# Mutations in a minibinder against purine-nucleoside phosphorylase

The target was a protein annotated as purine-nucleoside phosphorylase, of which this sequence may represent one domain: MIIISACLCGINCKYNGGNNLRKDIKDLFDQGKAVLVCPENLGELPTPRSAREIVGGTGKDVLEGRARVISAEGKDSTKEFLEGAEKTLEIAKKVGAKVAILKAKSPSCGCGWIYDGTFSGKLIKGNGVTAELLSKKGIKVYNEDNFKEEEWGEL

The binding site comprised a hydrophobic strand, the neighbouring helices and several loops. The binder was a 67-residue, three-helix protein whose third helix made most of the contacts.

Starting design: QTVFEIGDFLFDKLTEDEAYELAKELYEEYLSALENGRAGKKSPREQGILTYAIYAYTYLRARRLNQ

A model of the two together, with the target as the first chain:
């Protein structure tokens, strides 16, 4: 069973009420291989909502209490992001997931690259809060740009 | 009331078939609200509960497909 960001399968839970549908990823869901999550909604952030970035580092720094998740207007959602990450980990444990495909660049789901907290489109190396927590707990995290089904072996 | 309480109800109080049907109903309700731009009429907590139903439905659906 694979954990997949719900917006990649066409669920309209993106911050602006849209989605990030990828047909190749939705095919995994259609095959019964996927469990869908939206960590930001699980953390009680609504759809639609203001966009957020991590300020002061990466998702690792948020988990360690050194950084915060802030909107451009200055609203702090760090608690909601941490809660959503923990709930996603609980789901991953319950379903026995060893792999996740999470939405790239998201302050929650980002894998490998995230926005730098300046709301300017600049990227830094690092993971979002949920991506980092799952990875720390031994789950292999991909994004929609780098997942390779042939590397997974038997699920 | 909380996301944990819906999970306890779905997985501890109902049969798998009952949980599937309830989770499917909640999933379809939320999906429709999201698609029609009406999700904002639901509180953030309600949306959190409904998003847990997305997970629950997709998990129970996957189990049925892999039988």
């Amino acid at each position: 069973m694979i954990i997949i960001s719900a917006c990649l399968c066409g669920i309209n839970c993106k911050y602006n009420g849209g989605n990030n549908l990828r047909k190749d990823i939705k095919d995994l869901f259609d095959q019964g291989k996927a469990v869908l999550v939206c960590p930001e909604n699980l953390g009680e952030l609504p759809t639609p909502r203001s966009a957020r970035e991590i300020v002061g580092g990466t998702g690792k720094d948020v988990l360690e209490g050194r950084a915060r998740v802030i909107s451009a207007e200055g609203k702090d959602s760090t608690k909601e992001f941490l809660e959503g990450a923990e709930k996603t980990l609980e789901i991953a444990k319950k379903v026995g997931a060893k792999v996740a495909i999470l939405k790239a660049k998201s302050p929650s789901c980002g894998c490998g690259w995230i926005y730098d907290g300046t709301f300017s489109g600049k990227l830094i190396k690092g993971n979002g809060v949920t991506a980092e927590l799952l990875s720390k707990k031994g789950i292999k995290v991909y994004n929609e740009d780098n997942f390779k089904e042939e590397e997974w072996g038997e699920l | 009331q909380t996301v944990f309480e819906i999970g306890d109800f779905l997985f501890d109080k109902l049969t798998e078939d009952e949980a599937y049907e309830l989770a499917k109903e909640l999933y379809e309700e939320y999906l429709s609200a999201l698609e029609n731009g009406r999700a904002g009429k639901k509180s953030p907590r309600e949306q959190g509960i409904l998003t847990y139903a997305i997970y629950a439905y997709t998990y129970l659906r996957a189990r049925r497909l892999n039988q």

Everything said here about structures and binding comes from computational prediction, and none of it was measured. Each variant was built from the running best and compared with it, beginning with the starting design. Mutations are always in the binder, and target residues are labelled as such.

Variant 1. L34F replaced a helix 2 leucine that lay against target N12 and T47. The variant was predicted to bind more weakly and was set aside. Phenylalanine kept both partners and reached target G17, but helix 3 contacts shifted, with binder P44 leaving target P46 and binder T51 leaving target L42. The ring may have changed how the binder sat.

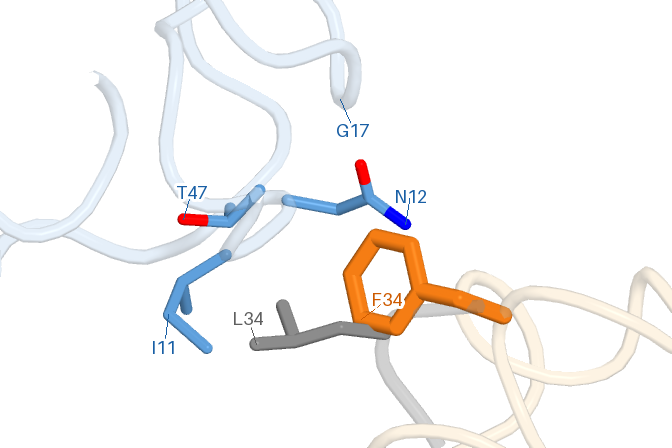
L34F with target I11, N12, G17 and T47; in close-ups the old side chain is gray, the new one orange and the target residues blue. These views use one predicted model apiece and draw its polar contacts as dashes; the text follows the consensus of the predictions, so the two can differ.

Variant 2. F4D put an acid on helix 1, where phenylalanine had rested against target E90. The mutation was predicted to stabilize the complex and was carried forward. D4 formed a salt bridge with target K87, which presumably outweighed the repulsion from target E90 nearby.

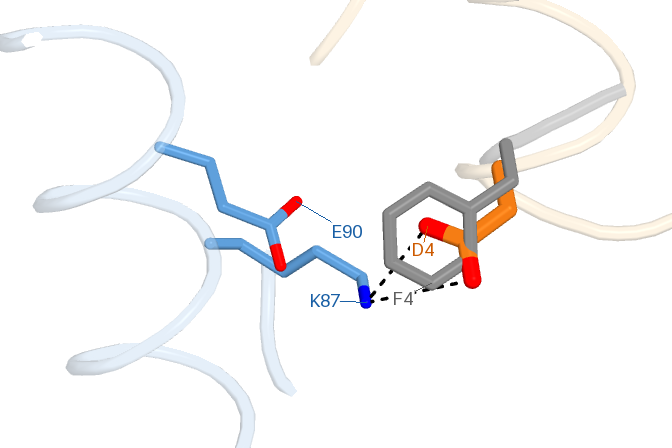
F4D with target K87 and E90.

Variant 3. E35S changed a helix 2 residue that grazed target N12, and T58I a helix 3 threonine that contacted target F29 and L36 and hydrogen-bonded to the latter's backbone. The pair was far inferior by the score and was dropped. No reliable pose emerged, so new contacts could not be assigned. Losing the threonine hydroxyl beside the target strand is a plausible cause, although E35S was not tested separately.

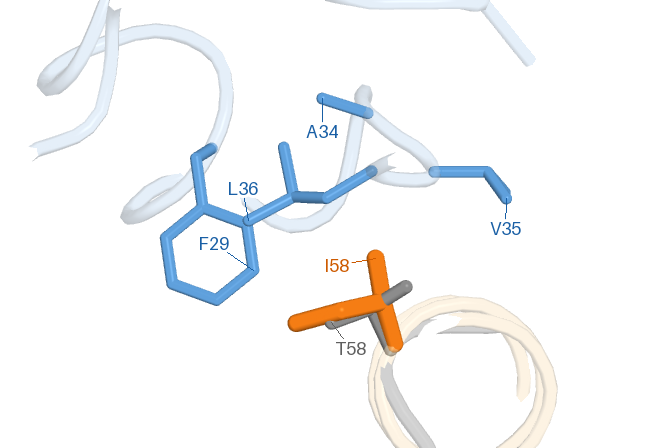
T58I with target F29, A34, V35 and L36, the variant superimposed on the earlier design's pose.

Variant 4. L31R altered a helix 2 leucine that by then only brushed target I11, while Y55A removed a helix 3 ring lying against target V35, I91 and V95. Tighter binding was predicted, and both mutations entered the running best. R31 packed against target I11, and A55 touched target I91 and made a backbone-to-backbone hydrogen bond with target L36. On helix 1, binder V3 reached target E44, binder F11 reached target V95, and binder D12 formed a salt bridge with target K94. Alanine may have let the binder settle closer, though arginine could also have contributed.

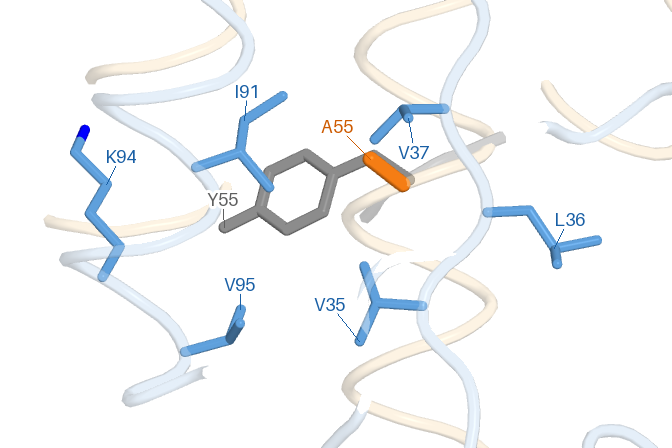
Y55A with target V35, L36, V37, I91, K94 and V95.

Variant 5. E35Q, at the edge of target N12, accompanied Y52L, at a helix 3 tyrosine that contacted target L42 and I91 and hydrogen-bonded to target E90. The variant was inferior by the score and was not kept. Q35 remained marginal. L52 preserved the hydrophobic contacts but could not supply the hydrogen bond, a likely cost, and binder F11 lost target V95.

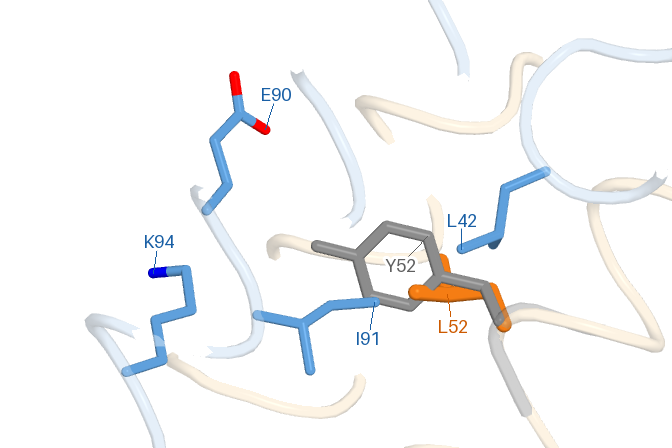
Y52L with target L42, E90, I91 and K94.

Variant 6. I54M and A55Q changed neighbours on helix 3. I54 had touched target L36, while A55 had bonded to that residue's backbone and touched target I91. Predicted binding was much weaker, so the running best stood. M54 reached target A6, I11, L36 and V37, and Q55 met target V37 and I91 and bonded to the backbone of target C38. However, the earlier backbone bond and the helix 1 contacts gained in variant 4 disappeared, suggesting that glutamine took up too much room.

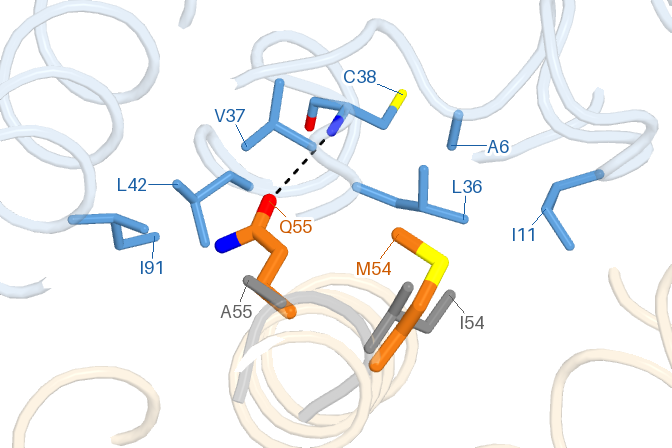
A55Q and I54M with target A6, I11, L36, V37, C38, L42 and I91.

Variant 7. F11Y added a hydroxyl to the helix 1 ring that rested on target K94 and V95. It was predicted to destabilize the complex and was rejected. Y11 had no consistent target contact, and the salt bridge from binder D12 to target K94 was lost. A polar tip probably fitted poorly against valine and the hydrocarbon part of lysine.

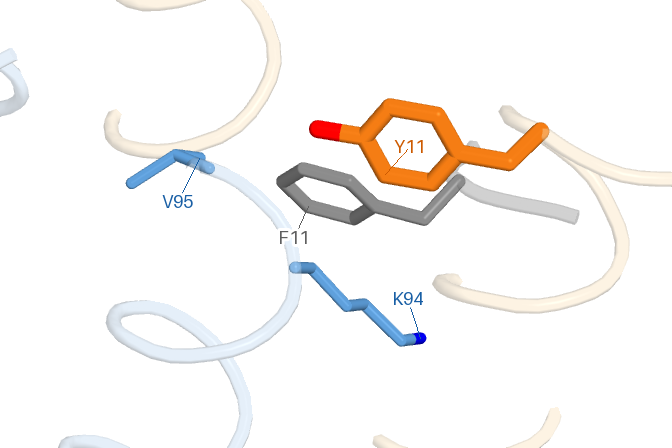
F11Y with target K94 and V95.

Variant 8. Y52R and Y59F replaced two helix 3 tyrosines, the first engaging target L42, E90 and I91, the second target M1, V35 and V95. This variant was predicted to bind more weakly and was discarded. F59 kept its partners, whereas R52 only skimmed target L42 and K87. Binder Y27 gained target I11, but binder V3 and F11 lost contacts. The missing ring at position 52 seemed the likelier cause.

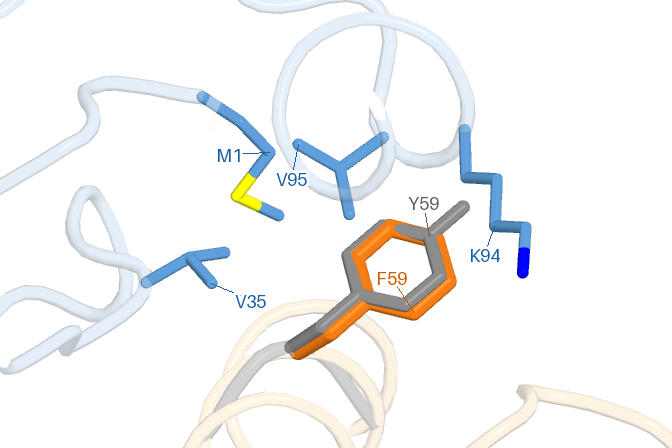
Y59F with target M1, V35, K94 and V95.

Variant 9. F11Y, at the contact with target K94 and V95, was combined with R61Y, at a helix 3 arginine that lay against target F29 and hydrogen-bonded to its backbone. By the score the result was far inferior, and neither mutation was kept. Y11 again disengaged, and Y61 touched target F29 without the bond. The setback exceeded that of F11Y alone, implying that the arginine was useful.

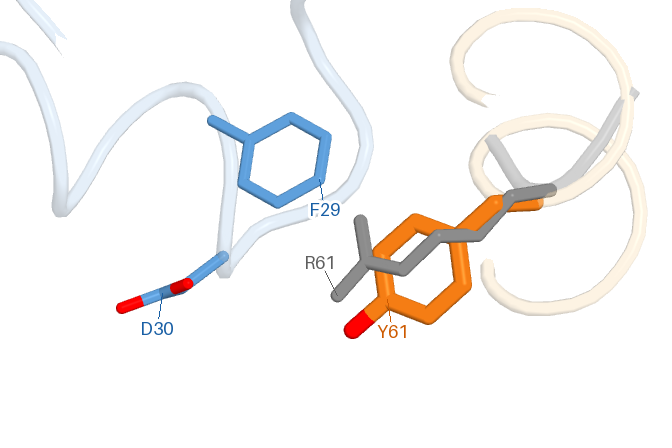
R61Y with target F29 and D30.

Variant 10. P44M, G48M and A62T enlarged three helix 3 residues. P44 had contacted target E44 and P46, G48 had grazed target N41 and L42, and A62 had met target M1 and G32. Together they were predicted to destabilize the complex greatly and were dropped. M48 packed against target N41, L42 and E44, and T62 added a bond to the backbone of target A34, but binder M44 and R45 no longer packed against target E44. Crowding near the start of the helix is one possible explanation.

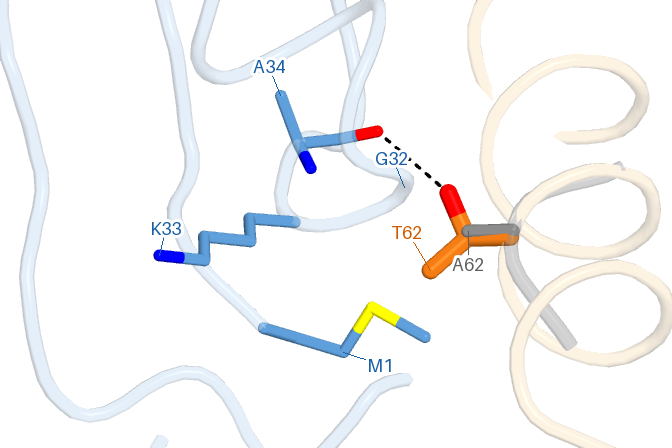
A62T with target M1, G32, K33 and A34.

Variant 11. Y30N replaced a helix 2 tyrosine hydrogen-bonded to target N41, L34R the leucine on target N12 and T47, and Y52N the tyrosine on target L42, E90 and I91. Much weaker binding was predicted, leaving the running best unchanged. Both asparagines hardly reached the target, R34 kept only target N12, and binder D4 lost its salt bridge. The asparagines were probably too short to stand in for tyrosine, though no mutation was isolated.

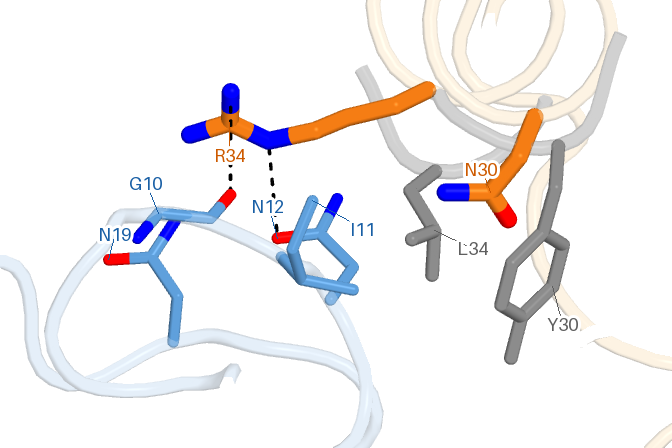
L34R and Y30N with target G10, I11, N12 and N19, the old binder superimposed on the new pose.

Variant 12. R38E reversed the charge of a loop residue with no lasting target contact, and I54M replaced the isoleucine on target L36. The variant was superior by the score and became the running best. E38 stayed unengaged, while M54 spread across target A6, I11, L36 and V37. With alanine next door, the long, flexible methionine apparently filled this hydrophobic patch to advantage, although a longer-range effect of the charge could not be excluded.

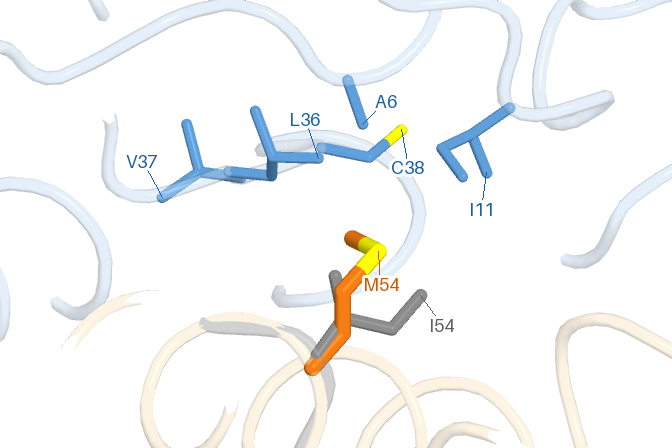
I54M with target A6, I11, L36, V37 and C38.

Variant 13. F9E changed a helix 1 residue outside the interface, G40S a loop glycine that brushed target T47 and P48, and T51S a helix 3 threonine against target C38, N41 and L42. The combination was predicted to bind more tightly, and all three were carried forward. E9 and S40 gained no contacts, S51 kept target N41 and L42, and binder L34 added target C13. These small differences did not clearly explain the gain.

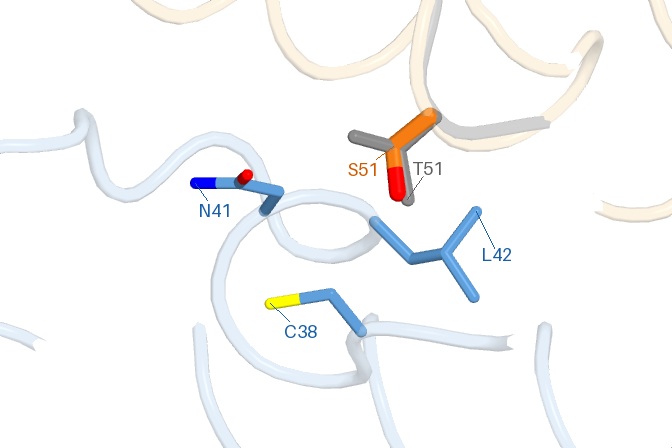
T51S with target C38, N41 and L42.

Variant 14. G48A added a methyl group close to target N41 and L42, and Y59F removed the hydroxyl from the ring on target M1, V35 and V95. Predicted binding was essentially unchanged, and the running best was retained. A48 contacted target L42 and E44 and F59 kept its partners, but binder V3 lost target E44 and binder S51 lost target N41. Gains and losses may have cancelled.

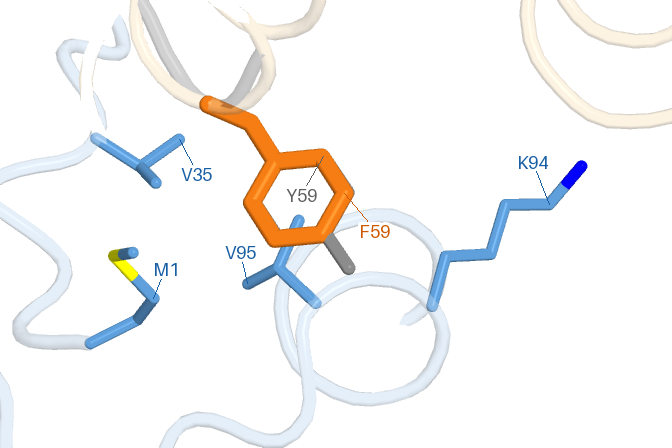
Y59F with target M1, V35, K94 and V95.

Variant 15. G7N on helix 1 and A39L in the loop enlarged residues that lightly touched target K94 and T47, respectively. The pair was predicted to be strongly destabilizing and was rejected. Neither new side chain made more than glancing contact, and binder V3, F11 and D12 lost their links to target E44, V95 and K94, respectively. A side chain at position 7 may have displaced helix 1.

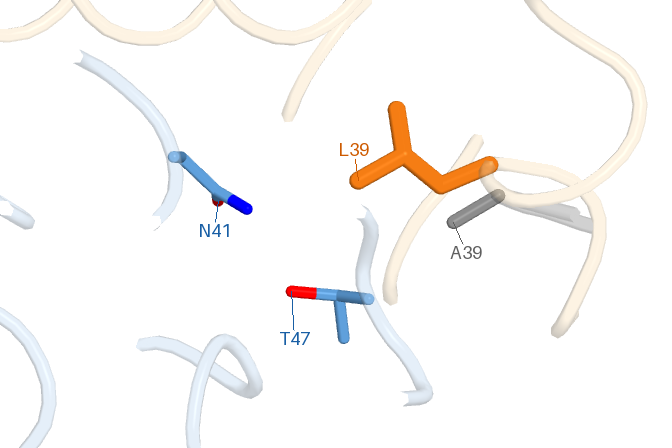
A39L with target N41 and T47.

Variant 16. L65M replaced a leucine near the end of helix 3 that rested on target G32. The variant was about level by the score and was not adopted. M65 touched target Q31 as well as G32, but extra contact at this edge seemed to matter little.

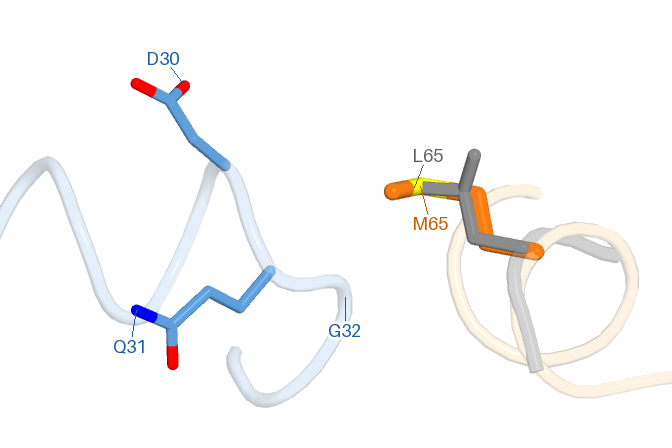
L65M with target D30, Q31 and G32.

Variant 17. G7V changed the glycine near target K94, and M54I restored isoleucine where methionine had spanned target A6, I11, L36 and V37. The variant was predicted to bind far more weakly and was set aside. I54 reached only target L36, and V7 scarcely met target K94. Binder A55 regained a backbone bond to target L36, but binder D4 lost its salt bridge and binder V3 and F11 lost contacts. Both an underfilled patch and a displaced helix 1 may have contributed.

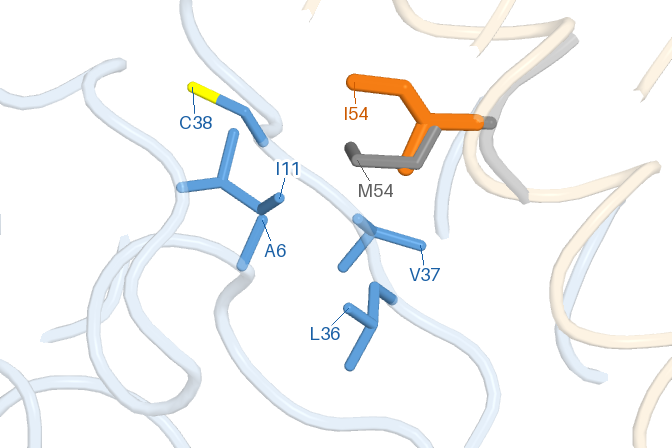
M54I with target A6, I11, L36, V37 and C38.

Variant 18. V3L lengthened the helix 1 valine on target E44 and K87, and A39L the loop alanine that grazed target T47. This pair was inferior by the score and was not kept. L3 exchanged target K87 for target L42, and L39 packed against target T47. Meanwhile binder D12 lost its salt bridge, and binder Y27 and L34 lost target I11 and C13, respectively. The added bulk may have shifted helices 1 and 2.

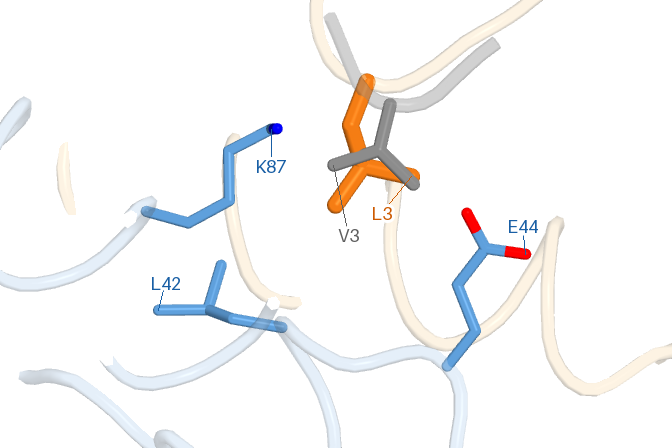
V3L with target L42, E44 and K87.

Variant 19. V3F replaced the valine on target E44 and K87, S51A the serine on target N41 and L42, and M54I the methionine on target A6, I11, L36 and V37. A large destabilization was predicted, and the running best stood. F3 kept only target K87 and I54 only target L36, while A51 retained both partners. Binder D4 lost its salt bridge and binder F11 lost target V95. The contacts pointed to positions 3 and 54 without separating their effects.

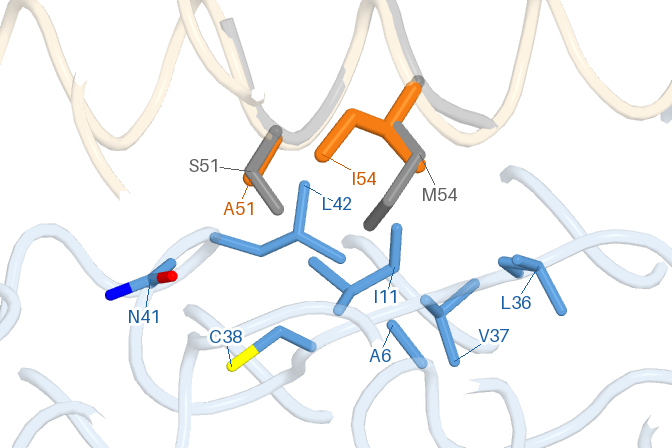
M54I and S51A with target A6, I11, L36, V37, C38, N41 and L42.

The best design overall was variant 13, which carried F4D, F9E, L31R, R38E, G40S, T51S, I54M and Y55A. It was far superior to the starting design by the score, and its interface was predicted with confidence.

Final design: QTVDEIGDELFDKLTEDEAYELAKELYEEYRSALENGEASKKSPREQGILSYAMAAYTYLRARRLNQ

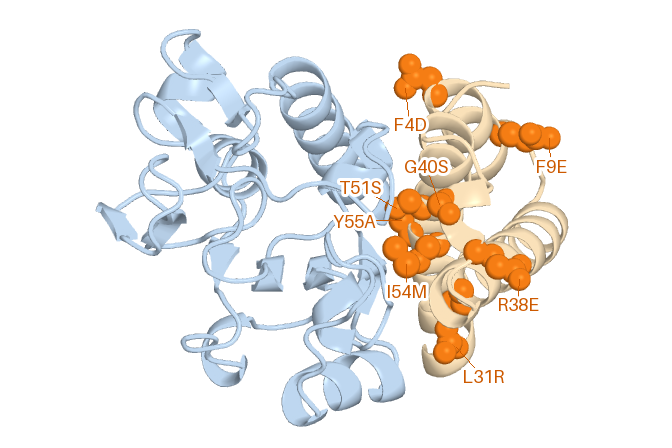
The final complex, with the target pale blue, the binder pale orange and side chains that differ from the start as orange spheres.

The predictions favored a helix 3 fitted closely to the target's hydrophobic strand. That meant a long, flexible M54 reaching target A6, I11, L36 and V37, beside small residues at binder positions 51 and 55. Binder Y52 offered both a ring for target L42 and I91 and a hydroxyl for target E90, while either tyrosine or phenylalanine at position 59 covered target M1, V35 and V95. Binder T58 and R61 supplied hydrogen bonds to the target backbone. Most of these preferences were inferred from combined mutations.

On helix 1, single mutations supported an acid at position 4 facing target K87 and phenylalanine at 11 against target K94 and V95. The favored design also kept a compact V3, glycine at 7, and D12 paired with target K94. On helix 2, leucine was preferred at 34, with binder Y30 bonding to target N41 and binder R31 lying against target I11.

The predictions argued against added bulk at binder positions 3, 7, 39 and 55, a hydroxyl on the ring at 11, and removal of the hydrogen-bonding groups at 52, 58 and 61. Larger side chains often gained local contacts while helix 1 lost its own, so the favored residues were those that filled their space and left all three helices engaged.